# Editing an antibody Fv against a Halieaceae acyl-CoA thioesterase

The starting design was an antibody Fv whose heavy-chain loops sat across a helix and a neighbouring strand of the target, an acyl-CoA thioesterase from Halieaceae. All structures and binding effects described here were predicted by computation, not measured.

Target sequence: MPAFETTIKPRFYETDGLGHISNTVIPAWFEIGRTEFLQSLAGGPGARRRVWLTASIQIDYVAETFYGSDVSVRVTDVKVGNTSLTLFGELWQDGKLTARGSSVLVHMAGEGGGKAPVPDDIREAIAAQFA

Starting design: VH: EVQLQQSGAELVKPGASVKLSCTASGFTSSVISIHWVKQRPEQGLEWIGRIFISDGHKKYDPKFQGKATITADTSSNTAYLQLSSLTSEDTAVYYCARLNPKDYWGQGTTLTVSS VL: DIVLTQSQKFMSTSVGDRVSVTCKASQNVGNKVAWYQQKPGQSPKALIYSASTRYSGVPDRFTGSGSGTDFTLTISNVQSEDLAEYFCQQYANSLLTFGGGTKLEIK

Structure prediction before any mutation:
């Protein structure tokens, strides 16, 4: 039941000395997922560009992720604050959960403007996508 | 499973205020927006406004500004609609709902304003 | 506010017929239109969103069409349980509005 999903094909150079995907790759894959998710909320080409600052990330490594099979990156829930979003995500490979994480993103008013409220159109898009 | 449970019918006098409630349960997402909709007898649906329960962010249709106050209590997943300075024009069924594209409606609360 | 006009307040039809309920928006709403059914004594129930997408459990005889300003809900093979009022609703911006409704009578 993920609200957003994208697929990543692991690369050989992303492996560690133990034959698994390096733990330092996992945050980058979560970043791909949340970037694509945020782009999907913006409504496509010509939509107003929003600036989001990553304030924190948290990752739990649940199982090993391996080279040779595609990985599903999912955004499973969103918590909407006044100026921030908390995105919850999962990595899945071959039907198994391999990582779980969260990211806090702060909405920034244009250059030099500090924090700004999450825009109404973004709130409505998130509400429409999640139960 | 997923439910919006509304408070019971109200009979009130003109000039009074009333506060209606709507409690959400069974949702799997932390993003909950609750809309309020008015339906006068034998008439159509009027959107009043909506609130995000998590941080209280709200919007109103301009014609309900000053009449309606929408609030929420995050700990109980409850939204409230307060109507002030009641008149006979406020006699209606009031629904809370999750909308667009979600479709969950409460059972409605009948408000009768009568002298 | 974006005004939605349902020009026919009442329509009468027979079981098995095809009927179309129209909705005109005062400005372009893209495909951000939903259709609701309200049977007597019940809460509204959504049929269609995004102009043409059926909600889960909605019979195939209900179809939505249109974009921009002109929208249609078509009920093919009308059944006796389709006795209801039908509303269009736009959500193109954060100020939602409903059409005035069309009551469908079945002979």
């Amino acid at each position: 039941m993920p609200a957003f999903e994208t697929t990543i094909k692991p690369r050989f150079y992303e492996t560690d000395g133990l034959g698994h995907i390096s733990n330092t790759v996992i945050p980058a894959w979560f970043e791909i997922g949340r970037t694509e998710f945020l782009q999907s909320l913006a409504g496509g080409p010509g939509a107003r560009r929003r600036v989001w600052l990553t304030a924190s990330i948290q990752i739990d490594y649940v199982a090993e992720t391996f080279y040779g099979s595609d990985v599903s990156v999912r955004v499973t829930d969103v918590k909407v604050g006044n100026t921030s979003l908390t995105l919850f995500g999962e990595l899945w490979q071959d039907g198994k959960l391999t990582a779980r994480g969260s990211s806090v993103l702060v909405h920034m008013a244009g250059e030099g403007g500090g924090k700004a409220p999450v825009p109404d159109d973004i709130r409505e898009a998130i509400a429409a996508q999640f139960a | 499973e997923v439910q919006l449970q509304q408070s019971g019918a109200e009979l009130v006098k003109p000039g009074a205020s009333v506060k209606l409630s709507c409690t959400a349960s069974g949702f799997t997402s932390s993003v909950i927006s609750i809309h309020w909709v008015k339906q006068r007898p034998e008439q159509g649906l009027e959107w009043i406004g909506r609130i995000f329960i998590s941080d209280g962010h709200k919007k109103y249709d301009p014609k309900f500004q000053g009449k309606a106050t929408i609030t929420a209590d995050t700990s109980s997943n409850t939204a409230y609609l307060q109507l002030s300075s009641l008149t006979s024009e406020d006699t209606a069924v009031y629904y809370c709902a999750r909308l667009n594209p979600k479709d969950y409606w409460g059972q409605g609360t009948t408000l009768t304003v009568s002298s | 506010d974006i005004v939605l006009t349902q020009s026919q307040k009442f329509m009468s039809t027979s079981v098995g017929d095809r009927v179309s309920v129209t909705c005109k928006a005062s400005q372009n709403v893209g495909n951000k239109v939903a259709w609701y059914q309200q049977k007597p004594g019940q809460s509204p129930k959504a049929l269609i969103y995004s102009a043409s997408t059926r909600y889960s459990g909605v019979p195939d005889r209900f179809t939505g069409s249109g974009s921009g300003t002109d929208f249609t809900l078509t009920i093919s093979n009308v059944q006796s349980e389709d006795l209801a009022e039908y509303f269009c609703q736009q959500y193109a911006n954060s100020l939602l509005t409903f059409g005035g409704g069309t009551k469908l009578e079945i002979k």

Numbering is sequential along each chain, and antibody residues are marked heavy or light.

In CDR-H1, heavy Ser29 and Ser30 hydrogen-bonded to target Asp77 on the strand, while heavy Val31 lay between strand and helix. In CDR-H2, heavy Phe52 rested on the helix, and heavy Arg50, Asp55 and Lys59 formed salt bridges with target Glu124, Arg123 and Asp120, respectively. CDR-H3 met the helix's far end. Each variant was made from, and compared with, the best design so far, called the incumbent.

## 1. Heavy Asp55 to lysine

Lysine in place of heavy Asp55 was predicted to impair binding. The aspartate had paired with target Arg123 and hydrogen-bonded to the backbone of target Asn82. The variant could not be placed reliably on the target, plausibly because lysine could mimic neither interaction and brought a positive charge beside the arginine.

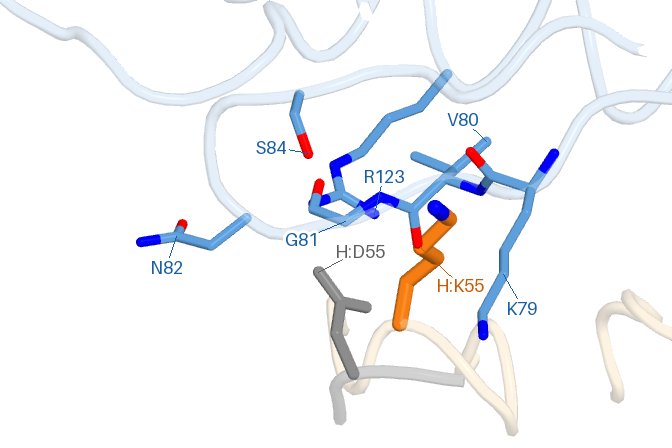
Lysine (orange) in place of heavy Asp55 (gray), overlaid on the earlier pose, with target residues including Asn82 and Arg123 in blue. These views use one predicted model apiece and draw its polar contacts as dashes; only those that persist from model to model count as bonds in the text.

## 2. Heavy Lys102 to valine

With valine in place of heavy Lys102, predicted affinity fell. This CDR-H3 lysine had only grazed the target from Ala127 to Ala131, yet the variant had no dependable binding position. Such faint contacts did not explain the loss.

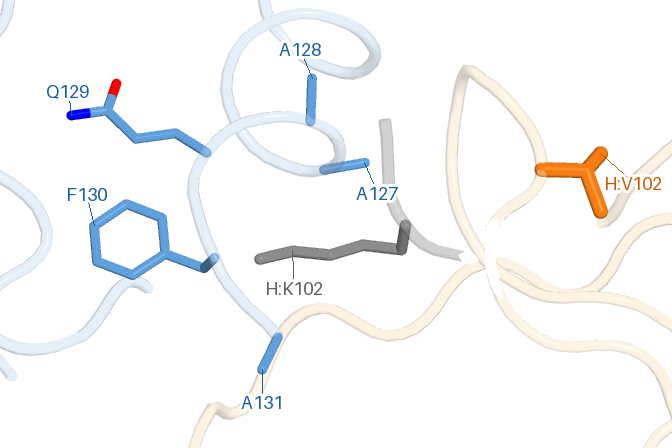
Valine in place of heavy Lys102, overlaid on the earlier pose beside target Ala127 through Ala131.

## 3. Heavy Ser30 to leucine

Leucine in place of heavy Ser30 was predicted to improve binding greatly. The serine's side-chain hydrogen bonds to target Asp77 and the Val78 backbone disappeared, but the main-chain bond to Asp77 survived, and the leucine settled against target Asp77, Lys79 and Phe88. Covering the aromatic ring and the lysine's hydrocarbon stem probably outweighed polar bonds for which water competes.

Heavy Val31 also traded target Val80 for Phe130, and heavy His57 lost its hydrogen bond to target Asp120. The variant became the incumbent.

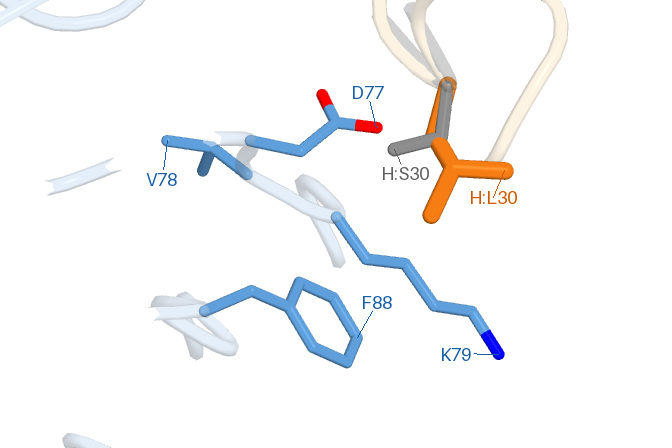
Leucine in place of heavy Ser30, with target Asp77, Val78, Lys79 and Phe88.

## 4. Heavy Asp55 to serine

Serine in place of heavy Asp55 was far inferior by the score. The aspartate had touched target Gly81 while bonding to the Asn82 backbone and Arg123, whereas serine yielded no trustworthy complex. Since a neutral replacement lost as well as a positive one, the carboxylate itself probably mattered.

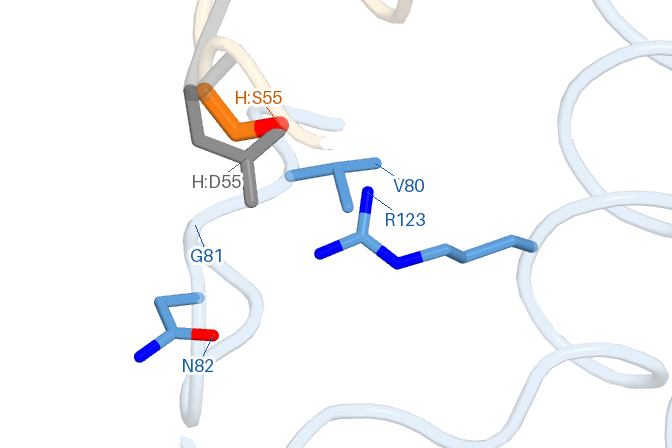
Serine in place of heavy Asp55, overlaid on the earlier pose near target Gly81, Asn82 and Arg123.

## 5. Heavy Lys102 to phenylalanine

With phenylalanine in place of heavy Lys102, the variant was expected to be a much weaker binder. The lysine had merely brushed target Ala128, Phe130 and Ala131, and the variant's placement was uncertain. A rigid ring may have suited the loop's shape poorly, though the contacts could not establish that.

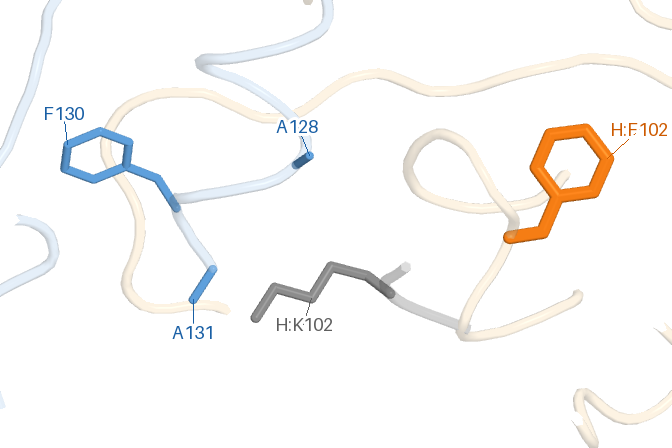
Phenylalanine in place of heavy Lys102, overlaid on the earlier pose near target Ala128, Phe130 and Ala131.

## 6. Light Ser94 to arginine

Arginine in place of light Ser94 sharply lowered predicted affinity. The CDR-L3 serine had sat just within reach of target Asp120 and Glu124. Arginine could in principle pair with those acids, but no convincing arrangement emerged. Heavy Arg50 and Lys59 already served them, so another long cation may have crowded the site.

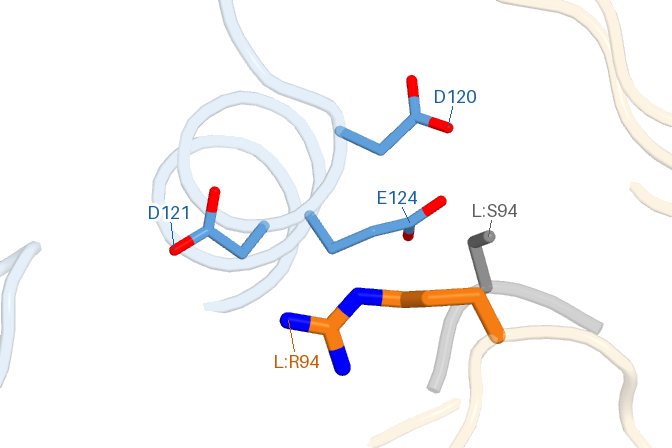
Arginine in place of light Ser94, with target Asp120, Asp121 and Glu124.

## 7. Heavy Arg50 to tyrosine

Tyrosine in place of heavy Arg50 was predicted to impair binding severely. The arginine had formed a salt bridge with target Glu124, and the variant's position on the helix was unresolved. Tyrosine can donate a hydrogen bond but offers no positive charge, a likely reason for the loss.

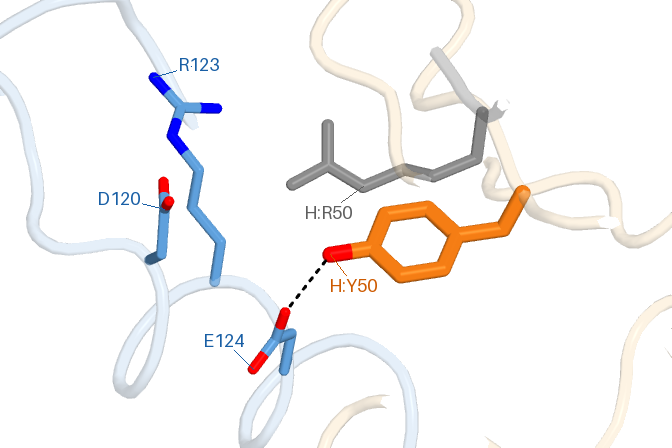
Tyrosine in place of heavy Arg50, with target Asp120, Arg123 and Glu124.

## 8. Heavy Arg50 to leucine

Leucine in place of heavy Arg50 was far inferior to the incumbent by the score. It could not replace the salt bridge to target Glu124, and no reliable complex was obtained. Together with the tyrosine result, this suggested that the acidic face of the helix needed a positive partner here.

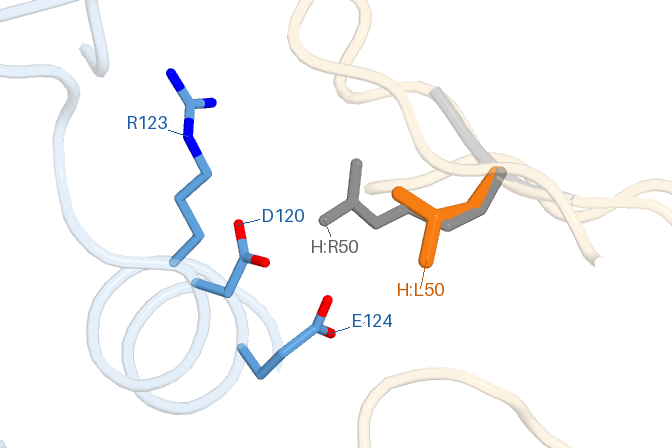
Leucine in place of heavy Arg50, overlaid on the earlier pose near target Asp120, Arg123 and Glu124.

## 9. Heavy Val31 to leucine

With leucine in place of heavy Val31, predicted affinity fell steeply. Valine had nestled among target Val78, Ile126, Ala127 and Phe130, where strand meets helix, while the variant could not be positioned with confidence. Both side chains are hydrophobic, so leucine's extra length and different branching probably fitted this snug space poorly.

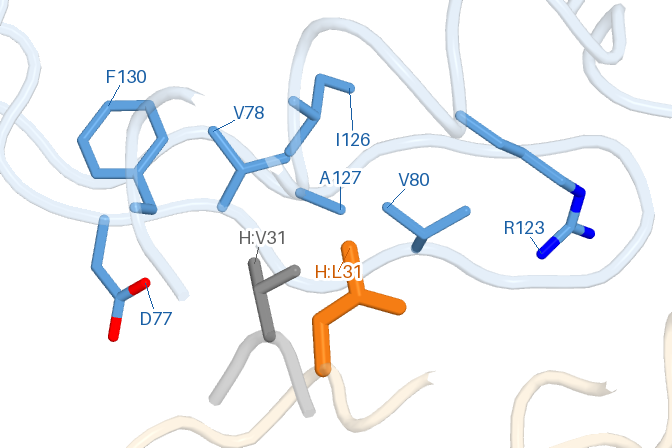
Leucine in place of heavy Val31, with target residues including Val78, Ile126, Ala127 and Phe130.

## 10. Heavy His57 to tyrosine

Tyrosine in place of heavy His57 was expected to give a far weaker binder. The CDR-H2 histidine had leaned against target Arg123, and the variant's binding geometry remained in doubt. The larger ring may have disturbed the salt bridges clustered nearby.

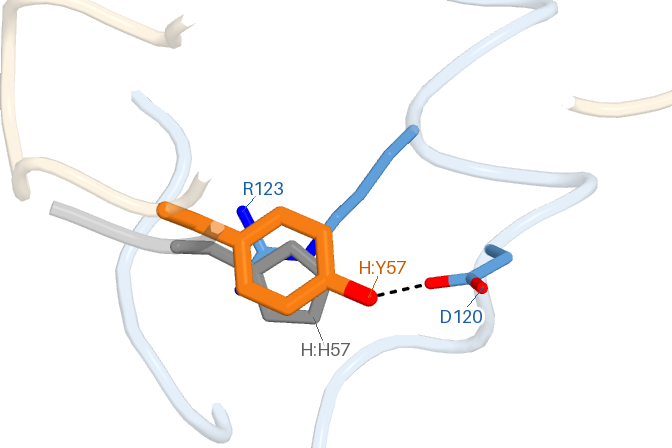
Tyrosine in place of heavy His57, with target Asp120 and Arg123.

## 11. Heavy Phe52 to tryptophan

With tryptophan in place of heavy Phe52, predicted affinity rose. It kept phenylalanine's contacts with target Arg123 and Ala127 and also reached Val80 and Ile126. The broader ring apparently filled more of the hydrophobic seam between helix and strand. Heavy His57 regained its hydrogen bond to target Asp120, while heavy Phe27 lost contact with target Ala131. The edit was carried forward alongside heavy Leu30.

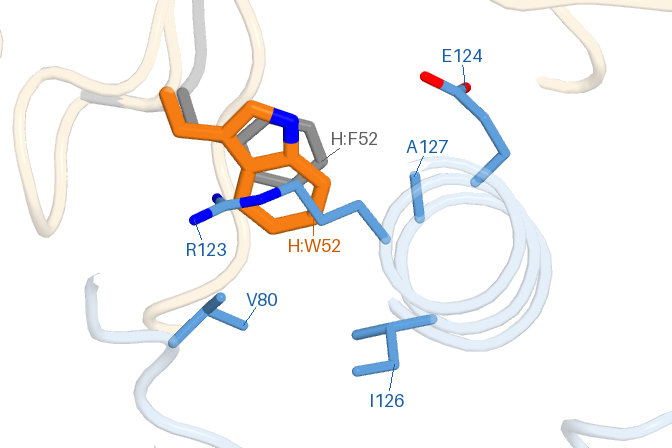
Tryptophan in place of heavy Phe52, with target Val80, Arg123, Glu124, Ile126 and Ala127.

## 12. Heavy Ser29 to asparagine

Asparagine in place of heavy Ser29 left predicted affinity about the same. Contact with target Phe130 persisted, and a hydrogen bond to the target Ala131 backbone replaced the one to Asp77. Heavy Leu30 also slipped off target Phe88. Gains and losses seemingly cancelled, and the incumbent kept its serine.

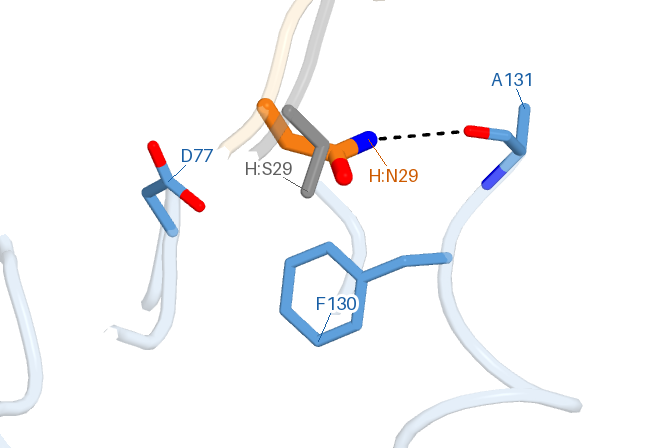
Asparagine in place of heavy Ser29, with target Asp77, Phe130 and Ala131.

## 13. Heavy Trp52 to isoleucine

Isoleucine in place of heavy Trp52 was predicted to impair binding greatly. The indole had spanned target Val80, Arg123, Ile126 and Ala127, and without it no credible placement emerged. Given that phenylalanine had also served here, a broad, flat surface seemed to matter beyond hydrophobicity alone.

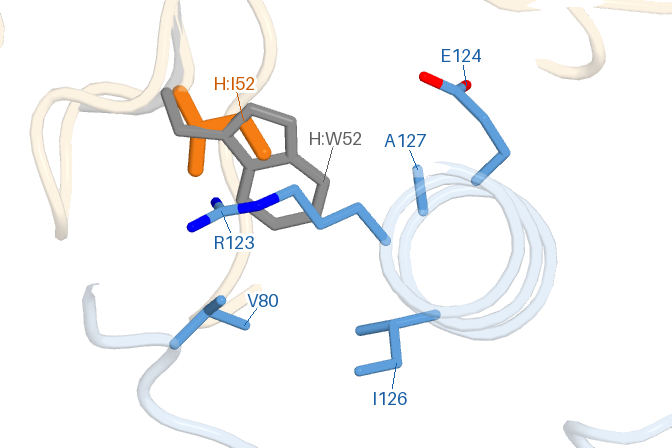
Isoleucine in place of heavy Trp52, overlaid on the earlier pose near target Val80, Arg123, Ile126 and Ala127.

## 14. Heavy Ser54 to leucine

Leucine in place of heavy Ser54 was inferior by the score. The CDR-H2 serine had hydrogen-bonded to the backbone of target Val80, whereas leucine only skimmed target Lys79. Heavy Val31 also lost contact with target Val78, and heavy Asp55 its bond to the target Asn82 backbone. The small hydroxyl side chain probably helped hold the loop against the strand's edge.

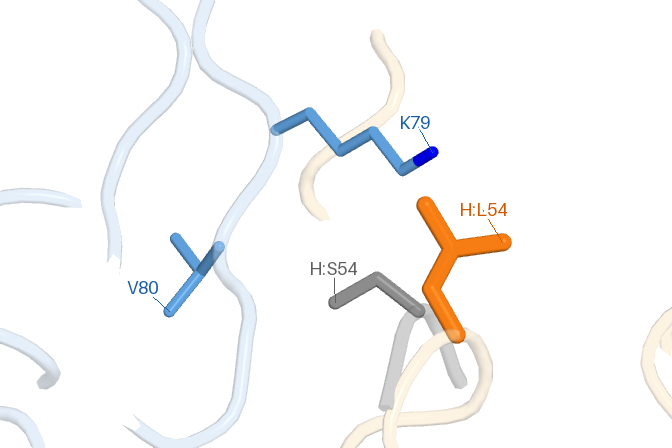
Leucine in place of heavy Ser54, with target Lys79 and Val80.

## 15. Heavy Pro101 to tyrosine

With tyrosine in place of heavy Pro101, predicted affinity fell a long way. The compact CDR-H3 proline had rested on target Ala128, and the variant's contacts could not be assigned reliably. Added bulk or the loss of proline's backbone constraint could each have been responsible.

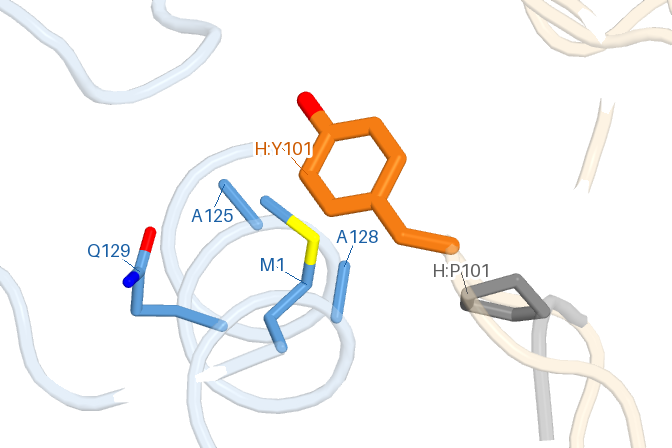
Tyrosine in place of heavy Pro101, with target Met1, Ala125, Ala128 and Gln129.

## 16. Heavy Lys102 to leucine

Leucine in place of heavy Lys102 was expected to make a stronger binder, and the variant became the incumbent. The lysine had by now lain against target Ala131, while the leucine made no lasting contact with the target. Instead, heavy Leu99 newly engaged target Ala127, Phe130 and Ala131, suggesting an indirect gain through the shape of CDR-H3.

Valine and phenylalanine had both lost at this position, so hydrophobicity alone was an unlikely explanation. Leucine's shape may have mattered, although those edits were made on earlier incumbents.

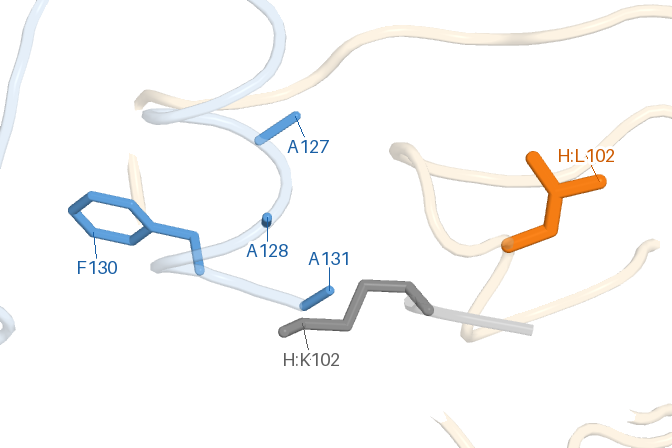
Leucine in place of heavy Lys102, with target Ala127, Ala128, Phe130 and Ala131.

## 17. Heavy Leu99 to phenylalanine

Phenylalanine in place of heavy Leu99 was predicted to impair binding. The ring retained leucine's contact with target Ala127 but not those with Phe130 and Ala131. Heavy Val31 gained contact with target Ala127, yet heavy Arg50 and Asn100 lost their bonds to target Glu124, and heavy Pro101 left target Ala128. The bulkier residue probably shifted CDR-H3 away from the helix.

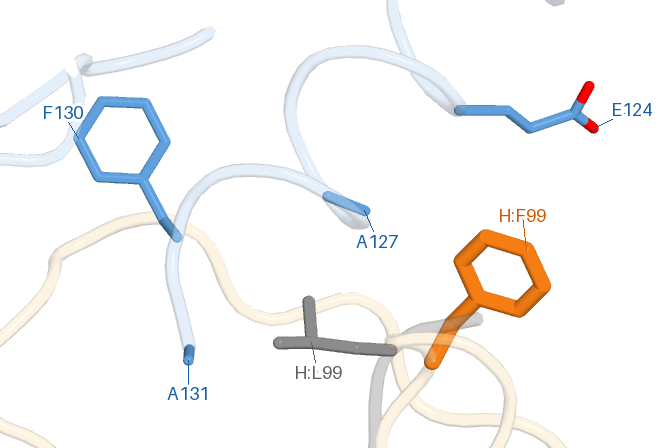
Phenylalanine in place of heavy Leu99, with target Glu124, Ala127, Phe130 and Ala131.

## The resulting design and the target's preferences

The best design was variant 16, which carried heavy Leu30, Trp52 and Leu102. It was predicted to bind far better than the start, and its interface was modelled with confidence.

Final design: VH: EVQLQQSGAELVKPGASVKLSCTASGFTSLVISIHWVKQRPEQGLEWIGRIWISDGHKKYDPKFQGKATITADTSSNTAYLQLSSLTSEDTAVYYCARLNPLDYWGQGTTLTVSS VL: DIVLTQSQKFMSTSVGDRVSVTCKASQNVGNKVAWYQQKPGQSPKALIYSASTRYSGVPDRFTGSGSGTDFTLTISNVQSEDLAEYFCQQYANSLLTFGGGTKLEIK

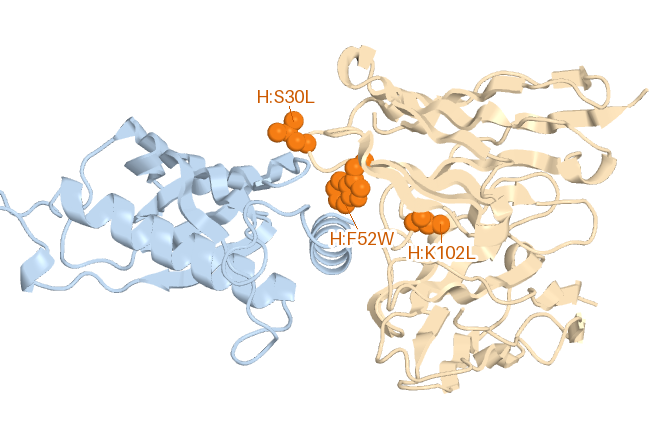
The whole final complex, with the target pale blue, the binder pale orange and side chains that differ from the start as orange spheres.

The predictions favored closely fitted hydrophobic side chains across the strand and helix: leucine at heavy 30 over target Lys79 and Phe88, compact valine at heavy 31, and broad tryptophan at heavy 52. In CDR-H3 they favored heavy Leu99 and Pro101 against the helix's end, with heavy Leu102 apparently helping indirectly.

Around this core, they favored keeping positive heavy Arg50 opposite target Asp120 and Glu124, negative heavy Asp55 opposite target Arg123, and small, polar heavy Ser54 at the target Val80 backbone. Heavy Lys59 also paired with target Asp120 but was never varied, and heavy 29 accepted serine or asparagine.

The predictions argued against removing the charges at heavy 50 and 55, giving up the ring at heavy 52, or putting valine or phenylalanine at heavy 102. They also disfavored the larger side chains tried at heavy 31, 54, 57, 99 and 101 and at light 94. Added bulk was favored where it reached new hydrophobic surface while leaving the salt bridges intact.